Interviewer: The target is the ChsH2 rubredoxin-like zinc ribbon domain-containing protein from Nocardioides.

Target sequence: MSDALTSHVVIPGAWHLDFRHAAGPAASRFLTTVRDRGVLTASPCPSCGRIRVPPRDFCEECFVPTSDDWPDVGPRAVVEAATIGYTSFPGYPEPPYALVYARPEGADTAIGNLLQGIDLSDYHVALERMHIGAAVTAVFGDERSGLVTDFHWALAD

Starting minibinder: MDPDVLRKLKEMFRQFFLFMGIRKLENVIIDGKRYDLEYVPKEPGEEDPDEDPDIPDYKLEIRELN

Predicted complex (target, then binder):
């Protein structure tokens, strides 16, 4: 059983596998779809029609399973929350880093990720650029491994 | 706190915790107000009415800042 070692063992990133495992099957399917197709997907509730990203297996408001047919959403999105991180974590960029919670076109909820491509040296200026309502787009990496870092937000202007 | 704001904060931070391993976020701005968010370890047997089955060992704390 050494074949897993030939598939590029992600030594620093291996610690993030515990978080993906804890996220369950819906998160895993979402991340493999990002990996394999370079798109964001969302799960509709068949009862209320609410389209959730990231997808969930169950609509907690209607108490029914969500649809197995997950539409693509985005890649354009609108910022609903933003912050700048100053804490160092393995596998993350050296601080400061921007975190953005944005609602993709076609979805009724928002998904968080790193935002890249702006100057973070003045946090008031950076947060003004990432204000509520700002347009962003998902940018998918060329090499994707099934981690949330396979995509990031970028300002669409 | 507006219930819609609370729902957004809970879901946003749930995603950051689950996908990125972030246990604390500072200075989150939602609707012009500033918040700190943290997943804090539960005491054994502690009840959490908002428990997320994917995060049973932590409770979510949200503080509005001045």
């Amino acid at each position: 059983m050494s074949d897993a070692l030939t598939s590029h063992v992600v030594i620093p990133g291996a610690w993030h596998l515990d978080f993906r495992h804890a996220a369950g099957p819906a998160a895993s399917r979402f991340l493999t779809t990002v990996r394999d197709r370079g798109v964001l997907t969302a799960s509709p509730c068949p009862s209320c029609g609410r389209i959730r990203v990231p997808p969930r297996d169950f609509c907690e408001e209607c108490f029914v399973p969500t649809s197995d047919d997950w539409p693509d959403v985005g890649p354009r999105a609108v910022v609903e929350a933003a912050t700048i991180g100053y804490t160092s974590f393995p596998g993350y960029p050296e601080p400061p880093y921007a975190l953005v919670y944005a609602r993709p076109e076609g979805a009724d909820t928002a998904i968080g990720n790193l935002l890249q491509g702006i100057d973070l040296s003045d946090y008031h200026v950076a947060l003004e650029r990432m204000h509520i309502g700002a347009a962003v787009t998902a940018v998918f990496g060329d090499e994707r491994s099934g981690l949330v870092t396979d995509f990031h937000w970028a300002l669409a202007d | 706190m507006d219930p819609d704001v609370l729902r957004k904060l809970k879901e946003m931070f749930r995603q950051f915790f689950l996908f990125m391993g972030i246990r604390k976020l500072e200075n989150v701005i939602i609707d012009g107000k500033r918040y700190d968010l943290e997943y804090v370890p539960k005491e054994p047997g502690e009840e959490d009415p908002d428990e997320d089955p994917d995060i049973p060992d932590y409770k979510l704390e949200i503080r509005e800042l001045n």

Designer: All structures and effects here come from a prediction model, not measurement, and real binding may differ.

Interviewer: Could R7->Q/M12->A/F19->V boost the binder's affinity?

Designer: No, it's predicted to reduce binding. The changes remove a charge and shrink two hydrophobic side chains in the binder's first helix. Neither design has a reliable placement on the target, so contacts can't explain the drop.

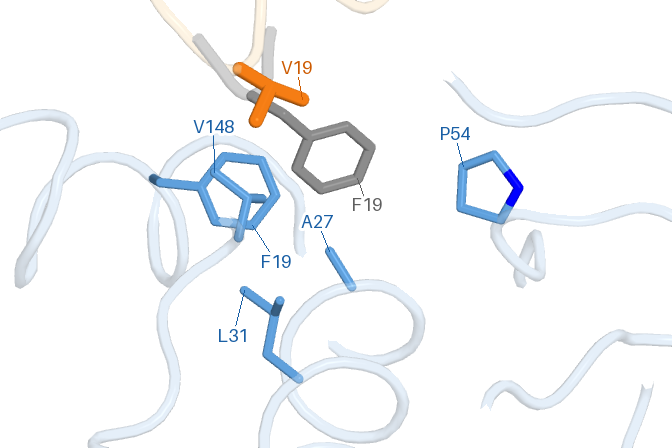
F19->V near target F19, A27, L31, P54 and V148, with the old side chain gray, the new one orange and target residues blue. In every panel, a dashed line is a polar contact in that particular model; the text counts only contacts that most of the models share.

Interviewer: Is E26->W likely to make the binder stickier?

Designer: No, predicted binding is unchanged. A large aromatic replaces an acid in the binder's first strand, but the docking remains uncertain.

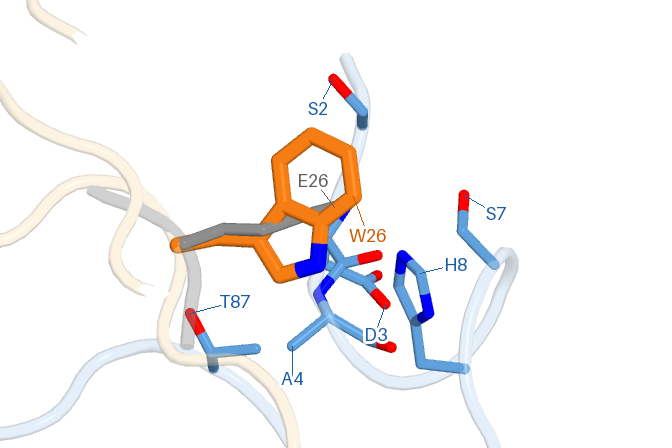
E26->W near target D3, H8 and T87, with the old binder laid onto the new pose.

Interviewer: Is F16->Y neutral for binding?

Designer: Yes, it's predicted to be neutral. It adds a hydroxyl to a ring in the first helix, and the binder still has no settled position.

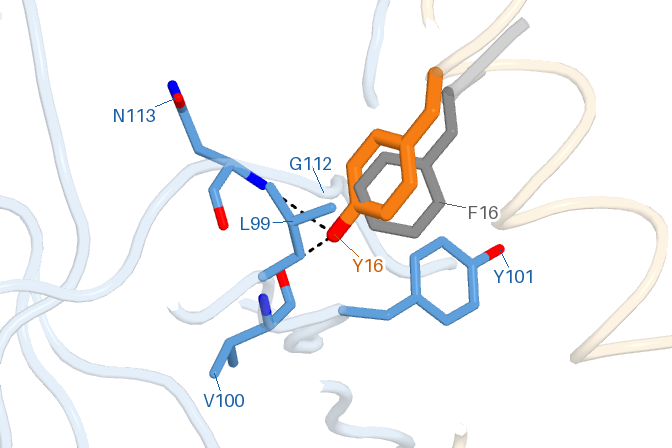
F16->Y near target L99, Y101, G112 and N113.

Interviewer: Would R14->N/I30->A bind less well than the starting design?

Designer: No, it's predicted to bind far better, and becomes the running best. A credible pose appears. Binder N14, in the first helix, makes no lasting contact, while loop residue A30 grazes target E80, A81 and I132. A smaller side chain may let that loop settle, though this candidate can't separate the two changes.

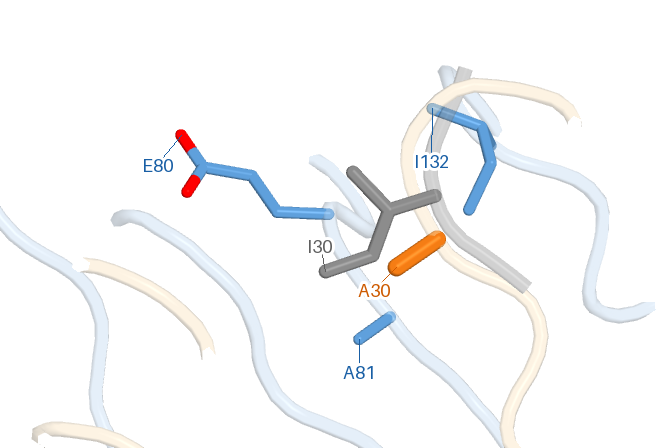
I30->A near target E80, A81 and I132.

Interviewer: How does V5->L affect recognition of the target?

Designer: Predicted recognition is essentially the same. Neither side chain, early in the first helix, holds on to the target.

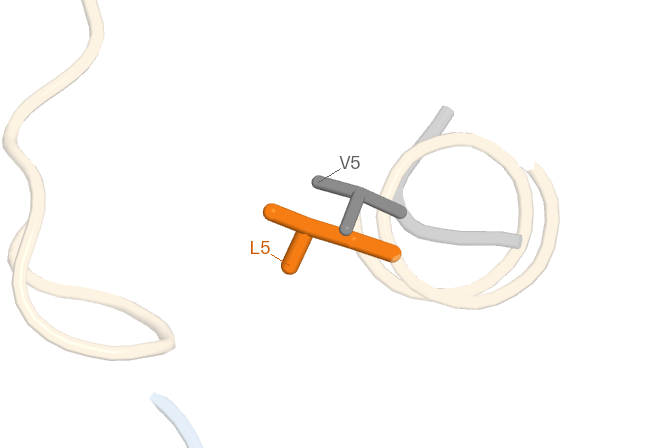
V5->L, with no target residue close enough to draw.

Interviewer: Could Q15->R strengthen binding?

Designer: No, it's expected to weaken binding greatly. From the first helix, binder Q15 rests against target P54 and hydrogen-bonds to the backbone of A110 and G112. With arginine, the pose becomes unreliable. I infer that the site suits a compact, neutral amide better than a long, charged group.

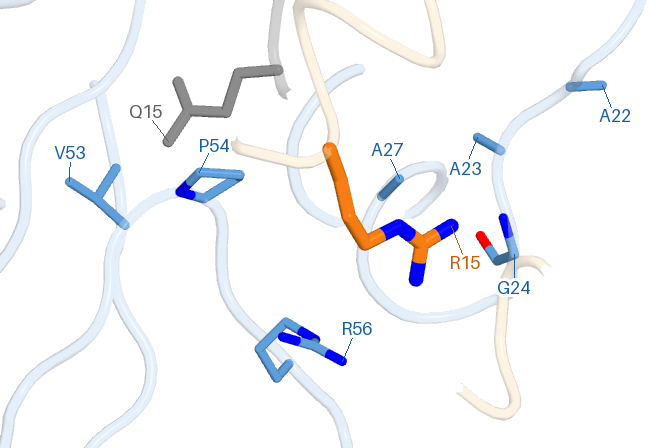
Q15->R near target V53, P54 and R56.

Interviewer: Would D2->S/V5->L/N14->R make it stickier?

Designer: No, modelled binding is unchanged. These positions, at the binder's N-terminus and in its first helix, make no stable target contact either way. Restoring R14 at no apparent cost suggests that I30->A drives the earlier gain.

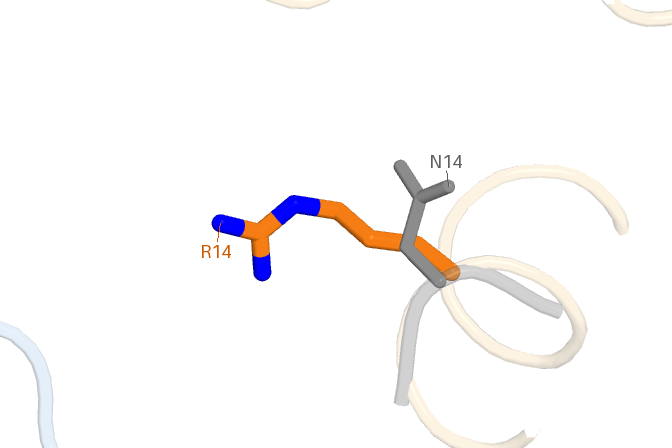
N14->R, with no target residue near enough to show.

Interviewer: Is I29->V a neutral change?

Designer: No, it's predicted to be detrimental. Binder loop residue I29 lies against target A82, L127 and I132. Valine keeps the backbone hydrogen bond to A82 but packs only against I132. Those losses accompany the drop without establishing its cause.

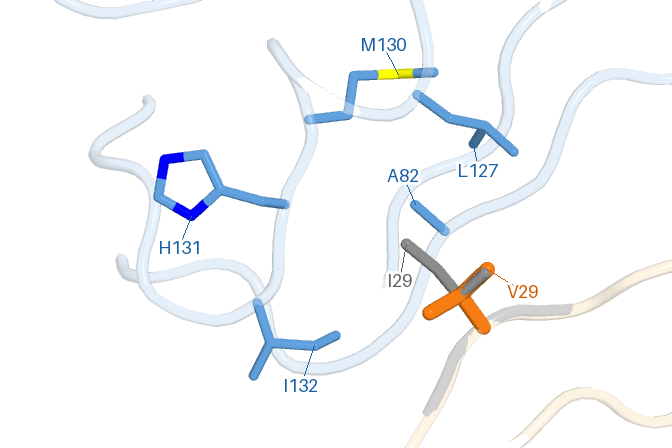
I29->V near target A82, L127 and I132.

Interviewer: Would V5->L/N14->R/E38->R bind less well than the running best?

Designer: No, about as well, by prediction. The charge reversal at 38 sits in the binder's second strand and, like the two helix changes, engages nothing consistently on the target.

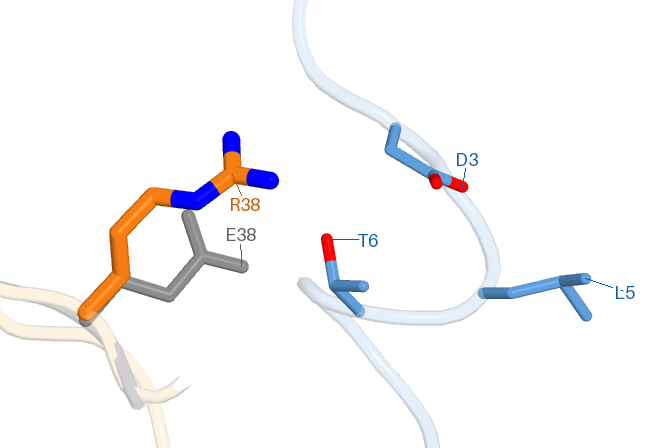
E38->R with target D3, L5 and T6.

Interviewer: Help me understand what R23->K/N27->R does to recognition.

Designer: It looks essentially the same in the model. Binder loop position 23 trades a backbone hydrogen bond to target Y92 for contact with W15. In the first strand, R27 keeps the bond to target T83 and adds bonding and packing with Y123, but binder K8 leaves target Y101. Gains and losses may cancel.

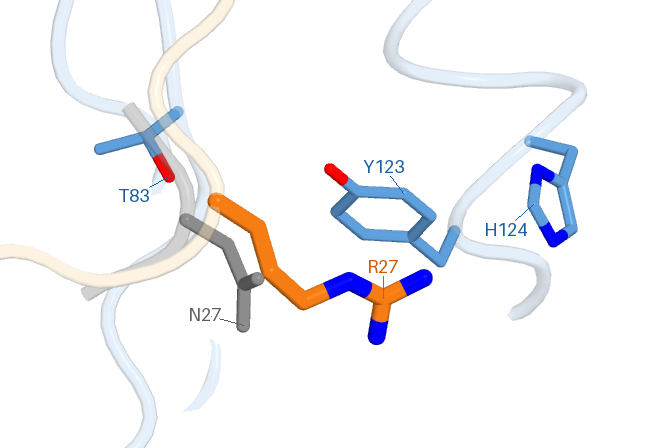
N27->R near target T83, Y123 and H124.

Interviewer: Could M12->A/R23->K/Y58->W boost binding?

Designer: No, it's predicted to reduce binding sharply, and no dependable pose remains. Beforehand, binder M12 sits against target Y101, R23 bonds to Y92, and Y58, in the third strand, skims H8 and V9. Since K23 is tolerated in the previous candidate, I suspect the other changes, particularly the loss of methionine's hydrophobic reach.

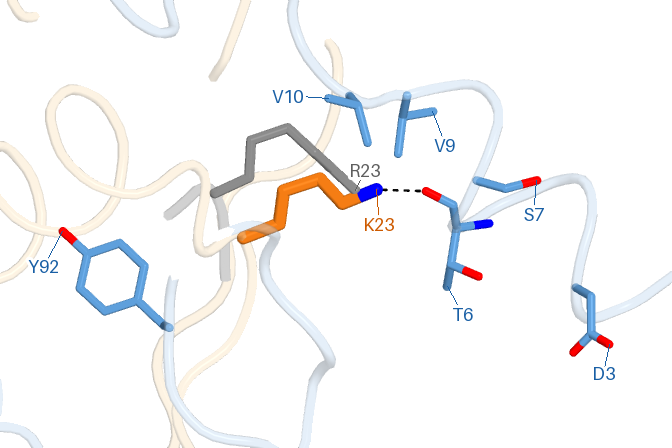
R23->K with target V9, V10 and Y92.

Interviewer: Is D2->S/N14->R/I29->P likely to be stickier?

Designer: Yes, it's expected to be stickier, and it becomes the running best. S2 and R14 make no sustained contact and look neutral in an earlier candidate, which points to the proline. It keeps only the packing with target L127 and, lacking a backbone NH, loses the bond to A82.

The pose shifts: binder L25 gains target T83 and L99, and binder K8 bonds to target E80's backbone, while binder E26 and N27 lose backbone bonds to T83. Proline and valine both shed contacts here, so loop shape may matter more than the packing at 29.

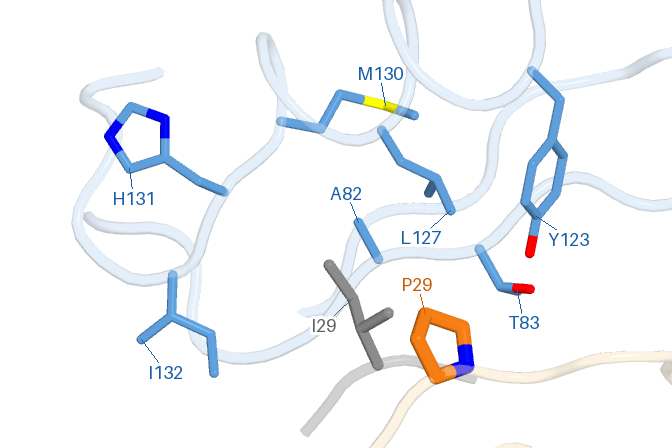
I29->P near target A82, L127 and I132.

Interviewer: Is K8->Y/F17->I neutral?

Designer: Yes, it's expected to be. In the first helix, tyrosine does much of lysine's job, bonding to target E80 and lying against Y101. Binder 17 loses only a marginal touch on target F19. Elsewhere contacts trade off: binder R23 gains target F89, for instance, while binder L25 leaves T83 and L99.

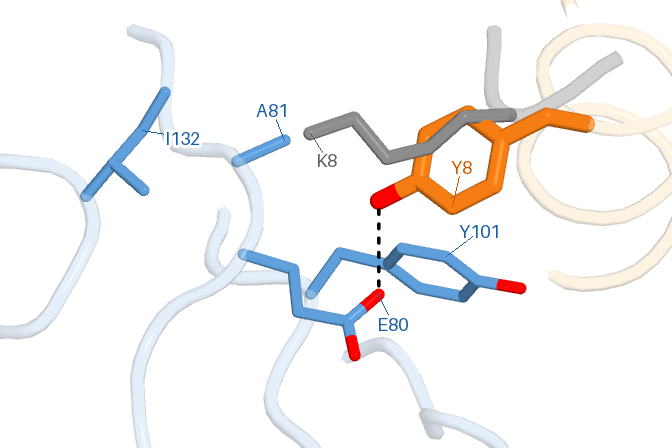
K8->Y near target E80 and Y101.

Interviewer: Would L25->I bind less well?

Designer: Yes, less well, the model suggests. Leucine in the binder's first strand spans target T83 and L99, while isoleucine reaches only T83. They are equal in size, so branching nearer the backbone probably fits this spot poorly.

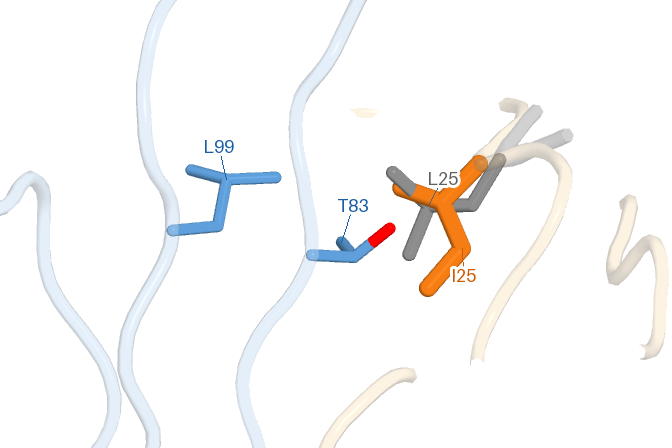
L25->I near target T83 and L99.

Interviewer: What about recognition with M12->F/F16->R/R34->K?

Designer: Predicted recognition suffers badly, and the pose moves. Binder F12 still meets target Y101, adding a backbone bond. But where binder F16 nestles against target L99, G112 and N113, arginine only brushes L99 and Y101. Binder loop position 34 also loses its hold on target Y123. A charge in a hydrophobic patch is a plausible cause, though it isn't isolated.

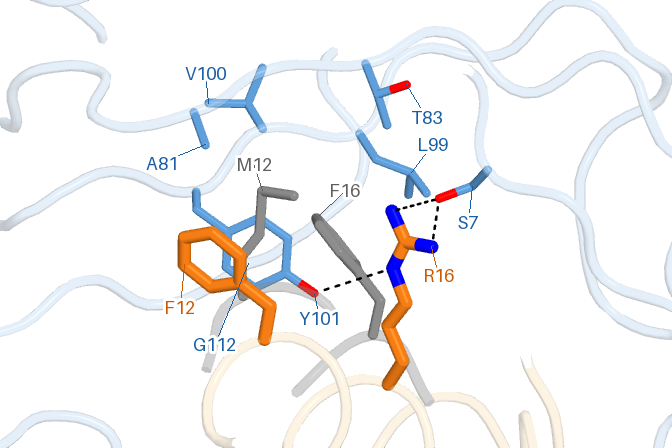
F16->R and M12->F near target L99, V100, Y101 and G112.

Interviewer: Could E11->I/M12->P/V28->L raise affinity?

Designer: No, computed affinity falls greatly, and the docking becomes uncertain. In the running best, binder E11 forms a salt bridge with target R56, M12 meets Y101, and V28, in the first strand, meets T83. Isoleucine can't form that bridge, and proline tends to break helices, so either could contribute.

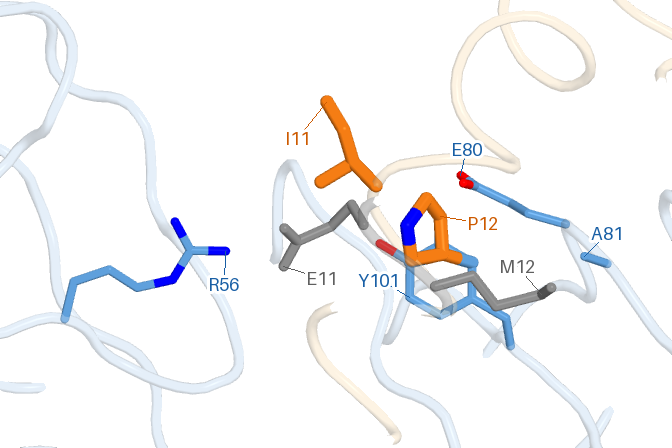
M12->P and E11->I near target R56, E80 and Y101.

Interviewer: Would M12->I/N27->Y be stickier?

Designer: No, it's predicted to be far less sticky, with a different pose. Binder I12 still touches target Y101, adding a backbone bond and contact with L5. Binder 27 gives up its hydrogen bonds to target Y123 and lies against A4 instead. Every candidate replacing M12 fares worse, hinting that its flexible, unbranched chain matters, though other changes always come with it.

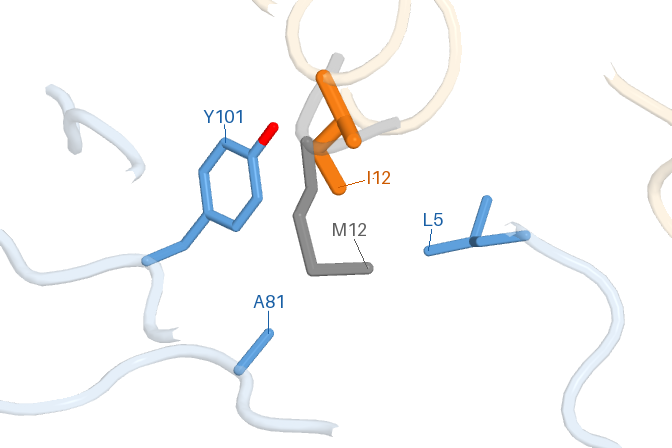
M12->I near target L5, A81 and Y101.

Interviewer: Is E38->R alone neutral?

Designer: No, it's predicted to be beneficial, and becomes the running best. Position 38 has no regular target contact before or after, so the effect seems indirect. As the pose shifts, binder K8 swaps its bond to target E80's backbone for a salt bridge and packing, and binder L9 reaches target A81. Binder E11 loses target R56, and M20 loses L114. The contacts don't reveal why the shift happens, but this change also appears in an earlier neutral candidate, so context seems to matter.

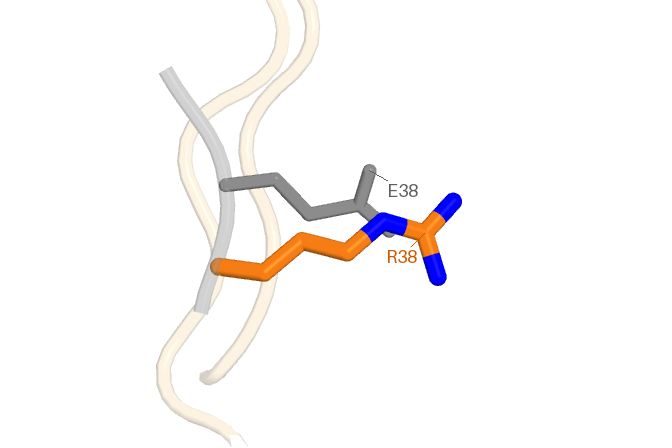
E38->R, with no target residue within drawing range.

Interviewer: Would M20->Y/D54->W bind less well than the running best?

Designer: Yes, it's expected to bind less well. In the first helix, Y20 keeps methionine's contacts with target Y92 and V148, adds L114 and T149, and bonds to N113. Binder loop position 54 trades its salt bridge with target R56 for contacts with A22 and A23. The pose shifts, costing binder K8 its salt bridge and L9 its packing on target A81 and T83. Those losses may outweigh the new contacts.

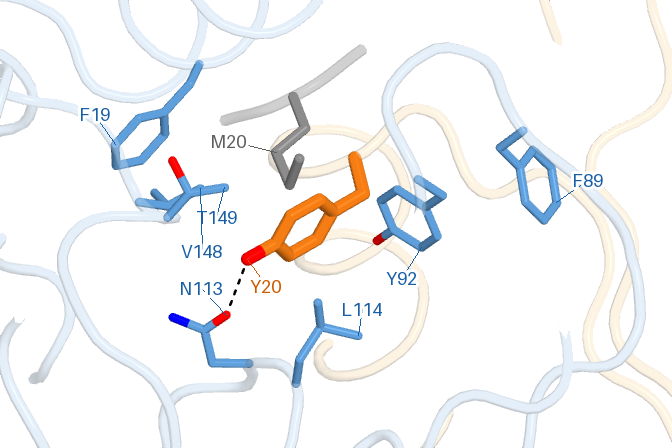
M20->Y near target Y92, N113, L114 and V148.

Interviewer: Which design comes out best overall?

Designer: The one carrying D2->S/I29->P/I30->A/E38->R, with R14 restored. It has a confidently modelled interface and is predicted to bind far better than the start.

Its sequence: MSPDVLRKLKEMFRQFFLFMGIRKLENVPADGKRYDLRYVPKEPGEEDPDEDPDIPDYKLEIRELN

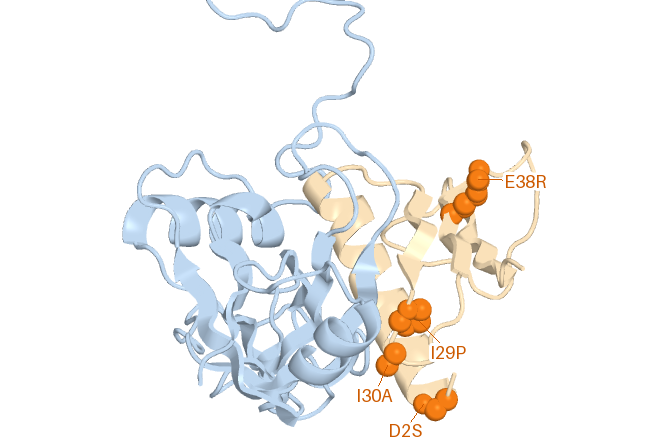
The final complex, with the target pale blue, the binder pale orange and side chains that differ from the start as orange spheres.

Interviewer: What does this target want from a binder?

Designer: The predictions favor a helix with a hydrophobic face. Binder M12 and F16 cover the area around target L99 and G112, with M12 also on Y101. Binder F19 sits among target A27, F30, L31, P54 and V148, binder M20 meets Y92 and V148, and binder L9 meets A81 and T83.

Polar groups complete the fit: a neutral amide at binder 15 for the backbone of target A110 and G112, lysine at binder 8 for target E80, and an acid at binder 54 for target R56.

Alongside, binder residues 26 to 28 pair through their backbone with target I84 and Y86, and leucine at binder 25 reaches target L99. Proline at 29, alanine at 30 and arginine at 38 are favored, probably for how they position the binder.

The predictions argue against arginine at 15, isoleucine at 25 and valine at 29. Less certainly, since those changes come in groups, they discourage replacing M12, putting a charge at 16, or adding bulky aromatics at both 20 and 54.